# Substitutions in a minibinder against agmatinase

The target is agmatinase.

Target sequence: MAADGPVGLIHIDAHTDTWDEFQGSKFHHGGPFRLACEEGLIDPKRTVQIGIRGAQNTTQGWDYSAASGMRVMFMEEVDALGIEATIAEARRVVGNGPVYLSFDIDSIDPAFAPGTGTPEVGGLTSLQALQLVRGFRGLPLIGADVVEVSPPFDPSGNTALLGATIMYELLCLIAEQVGSEEG

Starting binder sequence: HIRITRITESYDEERNITTIIIDLTRKIRIILMEEIEEDGTINLFVFNSRDGKPPLSPPKHSPEIYDF

Predicted structure:
């Protein structure tokens, strides 16, 4: 997978997951990301977290992410910059080396994606989420995920549709990357 | 050009993980995984793998194979 050293990370999430989740419930659904961090497979200096918000994210957790060298983009900053500038900053941080992208569905506002166990209001619209993912076209993605999709919390099916749609976009990015590497 | 040559589908009952391996020309491989947790939470993964080794444990059961 990442045989040649640590990889960059684009982490789209309402929560930092690096400090408050070491003991807890995020291990099984954030497993590859967390294991990679603990084993030195993720380069914190090439890591950007996008969409961080909510009262559950204490200043202490955010300070620890920044202290490890991660770029934390709170949802307020994402809104102030706009999606295009957010994409540009994320690309600057992760550089052109191998990158993994982790998309937690709770990065999307519960008005669009209520089907998660950890909703935080004031998030991305569905269109912003698509724009953001598409903005990473051309990065050397080694993998991606869409996590925390909980259809029982959204009987409408909209969250499941969003999760599937984001995964489709990520698959397209990976497939295009594979085609570029062949040539 | 790149085209799909084989799709393999397998299921790991212990972990409730479905794995789909898409083999392309030139030994290029895309691996998709769906994990469904006990509470119904769904996690989806996609990997670019030239070595054919997924980051998770391989499934224990015989895979379904679809040649193209």
């Amino acid at each position: 997978m990442a045989a040649d050293g640590p990889v960059g990370l684009i982490h789209i999430d309402a929560h930092t997951d690096t400090w408050d989740e070491f003991q807890g419930s995020k291990f099984h659904h954030g497993g590859p990301f967390r294991l990679a961090c603990e084993e030195g497979l993720i380069d914190p200096k090439r890591t950007v977290q996008i969409g961080i918000r909510g009262a559950q994210n204490t200043t202490q957790g955010w300070d620890y992410s920044a202290a490890s060298g991660m770029r934390v983009m709170f949802m307020e900053e994402v809104d102030a910059l706009g999606i295009e500038a957010t994409i540009a900053e994320a690309r600057r941080v992760v550089g052109n080396g191998p990158v993994y992208l982790s998309f937690d569905i709770d990065s999307i506002d519960p008005a669009f994606a209520p089907g998660t166990g950890t909703p935080e209001v004031g998030g991305l619209t569905s269109l912003q989420a698509l724009q953001l993912v598409r903005g990473f076209r051309g990065l050397p993605l080694i993998g991606a995920d869409v996590v925390e999709v909980s259809p029982p919390f959204d009987p409408s099916g909209n969250t499941a549709l969003l999760g599937a749609t984001i995964m489709y976009e990520l698959l397209c990015l990976i497939a295009e990357q594979v085609g570029s590497e062949e040539g | 050009h790149i085209r799909i040559t084989r799709i393999t589908e397998s299921y790991d009952e212990e972990r409730n993980i479905t794995t789909i391996i898409i083999d392309l020309t030139r030994k290029i491989r895309i691996i998709l995984m769906e994990e469904i947790e006990e509470d119904g939470t769904i996690n989806l993964f996609v990997f670019n793998s030239r070595d054919g080794k997924p980051p998770l444990s391989p499934p224990k059961h015989s895979p379904e194979i679809y040649d193209f």

All structures here are computer models, and every effect on binding is predicted from them rather than measured.

## 1. Ile42 to Lys

Changing binder Ile42 to Lys, in the fourth strand, is expected to hurt binding. Either residue makes a backbone hydrogen bond with target Val149 and rests against target Pro151, but the mutant sits differently, and binder Ile2 and Arg26 lose contact with target Glu182. A branched hydrocarbon probably suits the nonpolar proline ring better than a flexible, charged side chain. Ile42 stays.

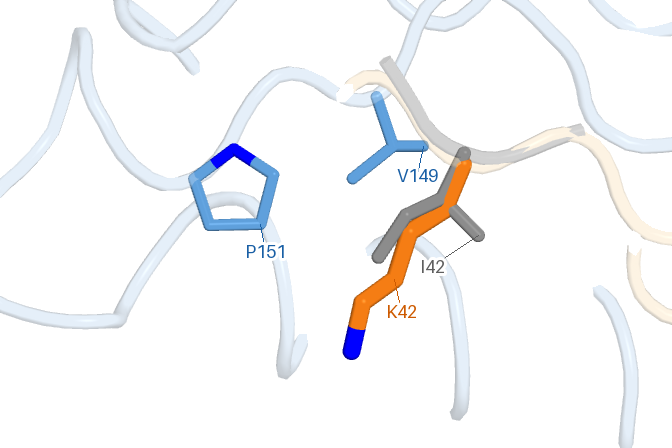
Binder Ile42 to Lys, with the old side chain in gray, the new one in orange, and target Val149 and Pro151 in blue. Each close-up shows one of several predicted models, with close polar atoms joined by dashes; the text goes by what most predictions agree on, which may be fewer bonds.

## 2. Glu37 to Arg

The substitution of binder Glu37 to Arg, in the third strand, is predicted to be tolerated, with little change either way. Glutamate only grazes target His29, whereas arginine hydrogen-bonds to it as the binder repositions. The new bond brings no clear benefit, perhaps because it competes with water, and the substitution is not kept.

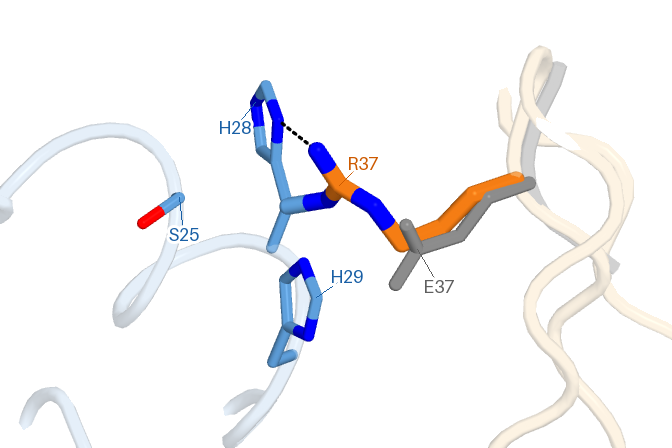
Binder Glu37 to Arg, shown with target Ser25, His28 and His29.

## 3. Leu24 to Phe, Ile28 to Phe and Leu44 to Ile

This mutant combines Leu24 to Phe, Ile28 to Phe and Leu44 to Ile, in the binder's second, third and fourth strands, and comes out behind in the prediction. Position 24 loses its faint contact with target Val178, while Phe28 keeps its own and also reaches target Glu181 and Glu182. Ile44 preserves the backbone hydrogen bond with target Val146 and the contact with target Met167. The binder moves, bringing its Ile30 against target Leu171. These contacts do not single out a cause, and all three substitutions are dropped.

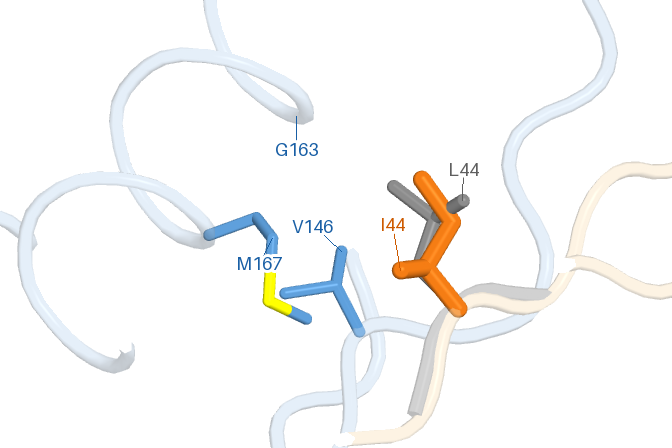
Binder Leu44 to Ile, shown with target Val146, Gly163 and Met167.

## 4. Thr41 to Leu

In the binder's fourth strand, Thr41 to Leu is predicted to diminish binding. Threonine lies against target Glu148. Leucine adds target Ser150, and in the altered placement binder Val46 meets target Leu171. Both target neighbours of Leu41 are polar, so a small hydroxyl-bearing side chain may fit better than a larger, greasy one. Thr41 is retained.

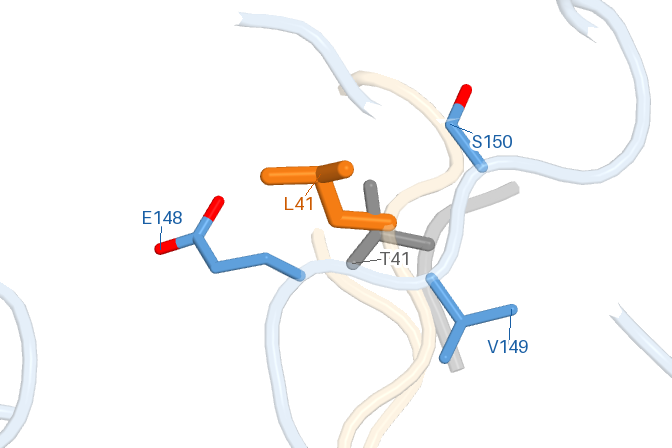
Binder Thr41 to Leu beside target Glu148, Val149 and Ser150.

## 5. Leu24 to Asn

Binder Leu24 to Asn, in the second strand, is predicted to be damaging. Both side chains only brush target Val178, so direct contacts do not explain the result. The binder does settle differently, and one possibility is that leucine supports its fold. The starting sequence remains the best design so far.

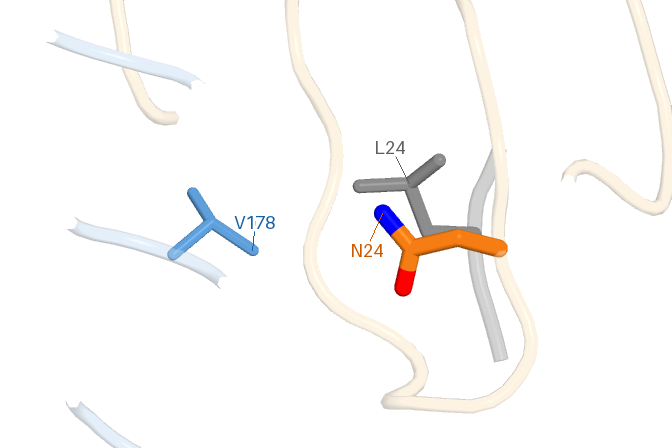
Binder Leu24 to Asn near target Val178.

## 6. Leu32 to Ile, Glu35 to Tyr and Phe47 to Thr

Together, Leu32 to Ile and Glu35 to Tyr in the binder's third strand and Phe47 to Thr in its fourth are expected to hurt. Ile32 presses more closely on target Leu171, while position 35 loses a marginal contact with target His28. Thr47 trades phenylalanine's contact with target Tyr100 for a hydrogen bond to the backbone of target Ile142.

As the binder moves, its Leu56 reaches target Ile142, but its Asn48 loses a backbone hydrogen bond to that residue. The lost aromatic contact and disturbed strand pairing are both plausible causes. None of the substitutions is carried forward.

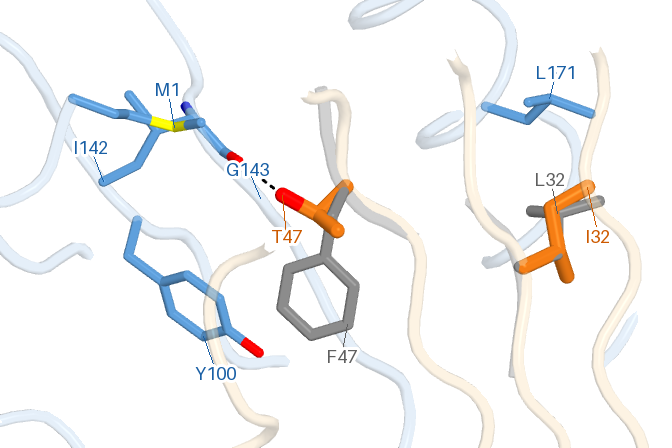
Binder Phe47 to Thr and Leu32 to Ile, shown with target Tyr100, Ile142, Gly143 and Leu171.

## 7. Phe47 to Val

With binder Phe47 to Val as its only change, this mutant comes out behind in the prediction. Valine gives up the contact with target Tyr100 and merely skims target Ile142 and Gly143. Threonine lost the same contact in mutant 6, which suggests that short side chains cannot replace the ring at this stage. Phe47 stays.

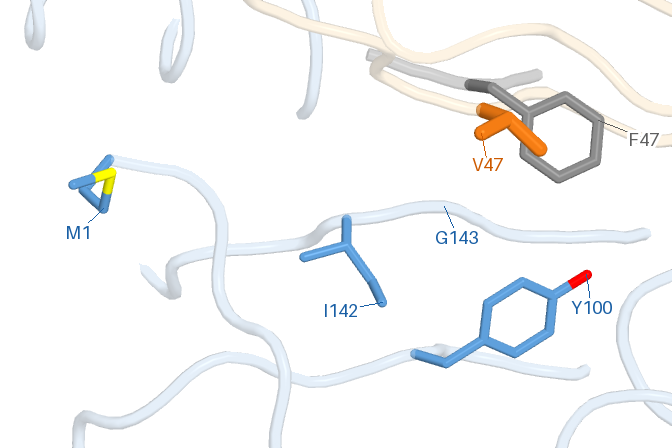
Binder Phe47 to Val among target Met1, Tyr100, Ile142 and Gly143.

## 8. Asn48 to Leu

Changing binder Asn48 to Leu, in the fourth strand, is predicted to boost binding. The backbone hydrogen bond with target Ile142 survives, but the side chain leaves that residue for Ile174 and Val178 on a target helix. Covering these nonpolar residues with leucine probably accounts for the gain, even though binder Arg26 no longer nestles against target Glu182. This mutant becomes the best design so far.

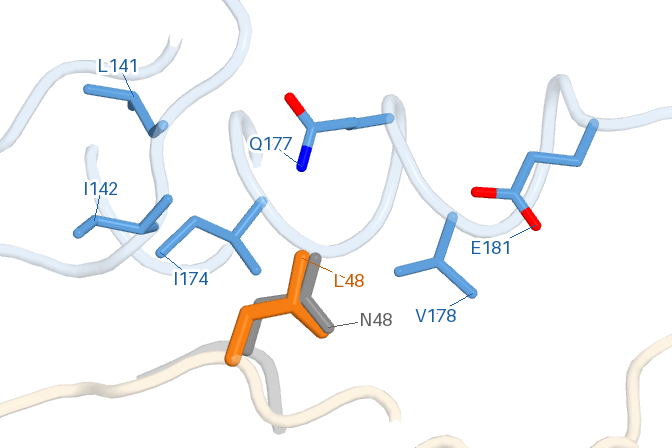
Binder Asn48 to Leu, shown with target Ile142, Ile174 and Val178.

## 9. Ile30 to Leu

Binder Ile30 to Leu, in the third strand, comes out about level with the best design so far in the prediction. Isoleucine lightly touches target Leu171 and Ile174, and leucine only the latter. The binder readjusts so that its Phe45 meets target Val147 and its Val46 meets target Leu171, while its Leu48 leaves target Ile174. Gains and losses may cancel, and Ile30 is retained.

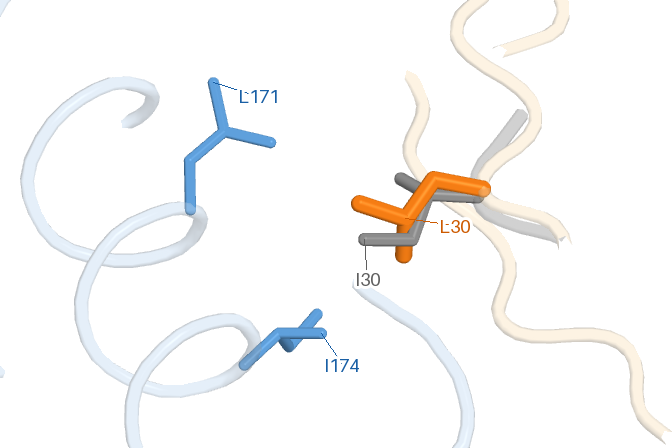
Binder Ile30 to Leu near target Leu171 and Ile174.

## 10. Leu32 to Tyr

Further along the same binder strand, Leu32 to Tyr is expected to make little difference. A glancing contact with target Leu171 gives way to a fuller one with target Met167, and the binder's placement changes. There seems to be room for a ring beside this helix but no clear reward for it, so Leu32 stays.

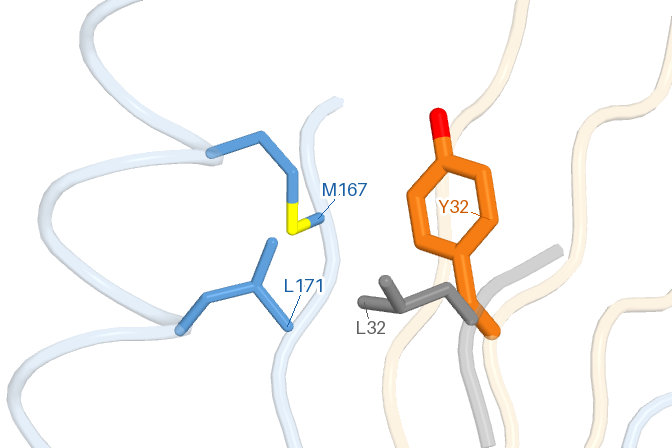
Binder Leu32 to Tyr, shown with target Met167 and Leu171.

## 11. Arg50 to Ala

Shortening binder Arg50 to Ala, in the fourth strand, is predicted to diminish binding. Arginine forms a salt bridge with target Glu181, whereas alanine has no lasting partner. Binder His1 gains a backbone hydrogen bond to target Glu182, and binder Phe47 meets target Phe33, but these apparently do not make up for the lost charge pair. Arg50 is kept.

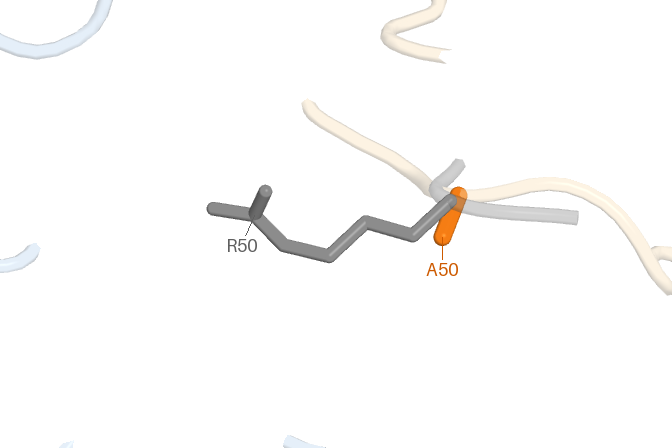
Binder Arg50 to Ala, with the old binder overlaid on the new pose and no target residue near enough to draw.

## 12. Arg26 to Asn, Phe45 to His and Leu56 to Ile

The binder substitutions Arg26 to Asn in a loop, Phe45 to His in the fourth strand and Leu56 to Ile in the fifth are predicted to be damaging as a set. Position 26 loses a salt bridge with target Glu182, and His45 lies against target Asp145 as phenylalanine did. Position 56, previously unengaged, meets target Ala3, Val7 and Ile142.

In the new placement, binder Val46 touches target Leu171, binder Pro58 touches target Tyr100, and binder Lys60 forms a salt bridge with target Asp17. The loss of arginine or the more polar ring at position 45 may outweigh these additions, but their effects cannot be separated. The set is dropped.

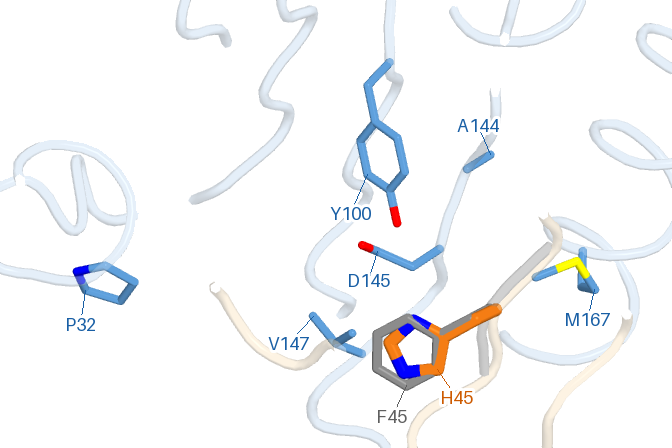
Binder Phe45 to His, shown with target Tyr100, Asp145 and Val147.

## 13. Pro59 to Ser

In a binder loop, Pro59 to Ser is expected to help. Proline makes no consistent contact, while serine hydrogen-bonds to Asp145 on a target strand. The binder also resettles, placing its Leu56 against target Leu41 and its Pro58 against target Ile42 and Tyr100. Both a hydrogen-bond donor for the carboxylate and a freer backbone could contribute. Ser59 joins Leu48 in the best design so far.

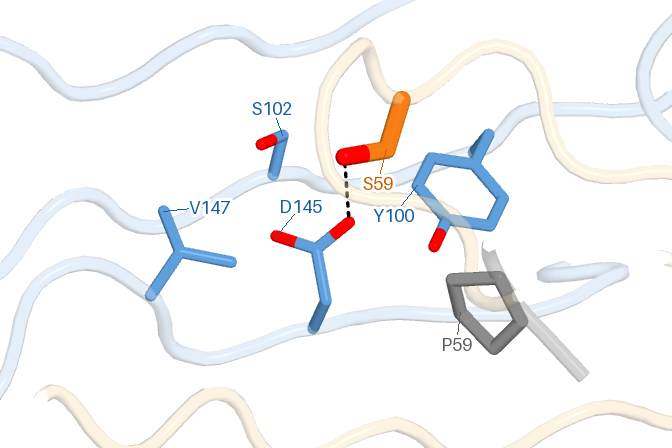
Binder Pro59 to Ser with target Tyr100, Ser102, Asp145 and Val147, the old binder overlaid on the new pose.

## 14. Asn43 to Gln, Leu56 to Met and Glu64 to Gln

This mutant carries Asn43 to Gln, Leu56 to Met and Glu64 to Gln, in the binder's fourth, fifth and sixth strands, and comes out far behind in the prediction. Asn43 sits against target Val147 and hydrogen-bonds to the backbone of target Glu148, but the longer glutamine makes only glancing contacts. Met56 exchanges target Leu41 and Ile142 for target Val7, Ile42 and Tyr100, with a backbone hydrogen bond to the tyrosine. Position 64 stays unengaged.

The binder moves, rearranging its contacts along the target helix that carries Val178. Its Thr41 leaves target Glu148, and its Ile42 loses the backbone hydrogen bond with target Val149. This fraying of the fourth strand points to Gln43, although no mutant tests it alone. All three substitutions are discarded.

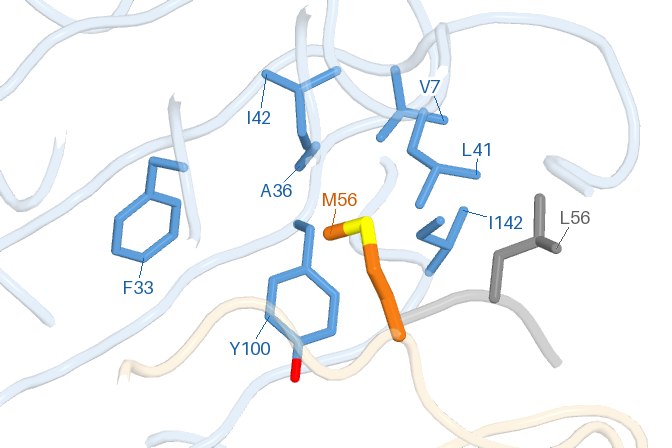
Binder Leu56 to Met, shown with target Val7, Leu41, Ile42, Tyr100 and Ile142.

## 15. Pro55 to Val, Pro58 to Leu and Ser62 to Gly

Combining Pro55 to Val in the binder's fifth strand with Pro58 to Leu and Ser62 to Gly in the following loop is predicted to be advantageous. Position 55 has no stable target partner before or after, and Gly62 just reaches target Pro32. Leu58 keeps proline's contacts with target Ile42 and Tyr100 and adds a backbone hydrogen bond to the tyrosine. Unlike proline, leucine has a backbone NH to donate, which may matter, but no single substitution can be credited.

Elsewhere, binder Ile2 gains a backbone hydrogen bond to target Glu182, and binder Leu32 settles against target Leu171. The improvement comes despite binder Phe47 leaving target Tyr100 and binder Glu37 nearing the similarly charged target Glu148. All three substitutions enter the best design so far.

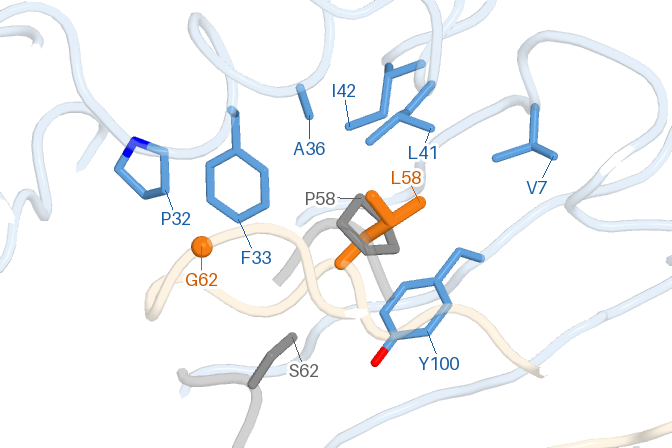
Binder Pro58 to Leu and Ser62 to Gly, shown with target Pro32, Ile42 and Tyr100.

## 16. Ile2 to Val, Phe45 to Tyr and Leu56 to Met

Binder Ile2 to Val near the N-terminus, Phe45 to Tyr and Leu56 to Met are together predicted to be roughly neutral. Val2 preserves the contacts with target Val178 and Glu182, including the backbone hydrogen bond, and Tyr45 stays against target Asp145. Met56 keeps target Leu41 and adds target Met1. Binder His61 and Ile65 pick up target Val147 and Met1, respectively. These conservative substitutions seem to do much the same job as the originals and are not adopted.

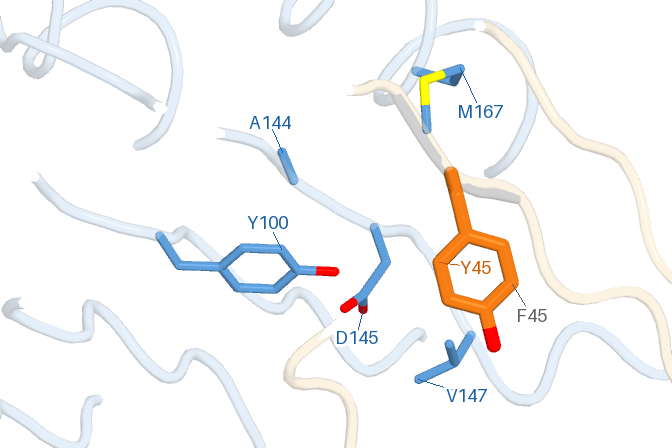
Binder Phe45 to Tyr, shown with target Tyr100, Asp145 and Val147.

## The final design and what the predictions favor

Mutant 15 is the best design overall and comes out far ahead of the start in the prediction, with a confidently modelled interface. It carries Asn48 to Leu, Pro55 to Val, Pro58 to Leu, Pro59 to Ser and Ser62 to Gly.

Final binder sequence: HIRITRITESYDEERNITTIIIDLTRKIRIILMEEIEEDGTINLFVFLSRDGKPVLSLSKHGPEIYDF

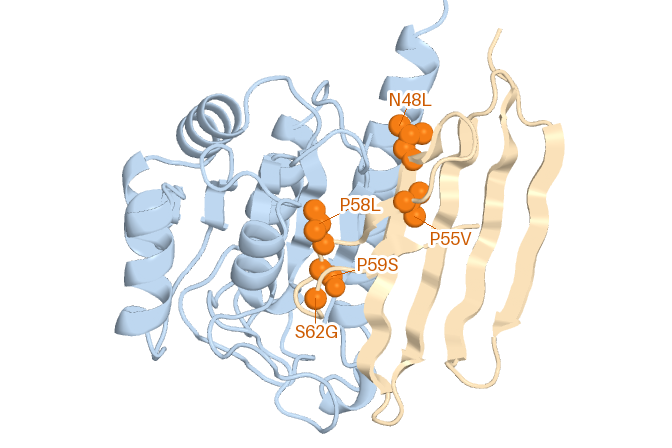
The final complex, with the target in pale blue, the binder in pale orange and side chains that differ from the start as orange spheres.

The predictions favor a binder strand that pairs with the target backbone, here through binder Ile42, Leu44, Val46 and Leu48 opposite target Val149, Val146, Ala144 and Ile142. Nonpolar side chains suit these four binder positions, covering target Pro151, Met167, Ile174 and Val178. Binder Ile2, Ile28, Ile30 and Leu32 extend that cover along the target helix.

Polar binder residues are favored where they have specific partners: Thr41 and probably Asn43 at target Glu148, Arg50 at target Glu181, and Ser59 at target Asp145. The binder segment around Ser59 fares better with fewer prolines. In the final model, its Leu58 lies against target Ile42 and Tyr100, and its Lys60 forms salt bridges with target Asp13 and Asp104.

On the binder, the predictions argue against lysine at position 42, leucine at 41, asparagine at 24, removing the arginine at 50, and shrinking Phe47, at least while it touches target Tyr100. Extra contacts alone are a poor guide, and both mutants that lose a backbone hydrogen bond along the pairing strand come out behind despite making new contacts elsewhere.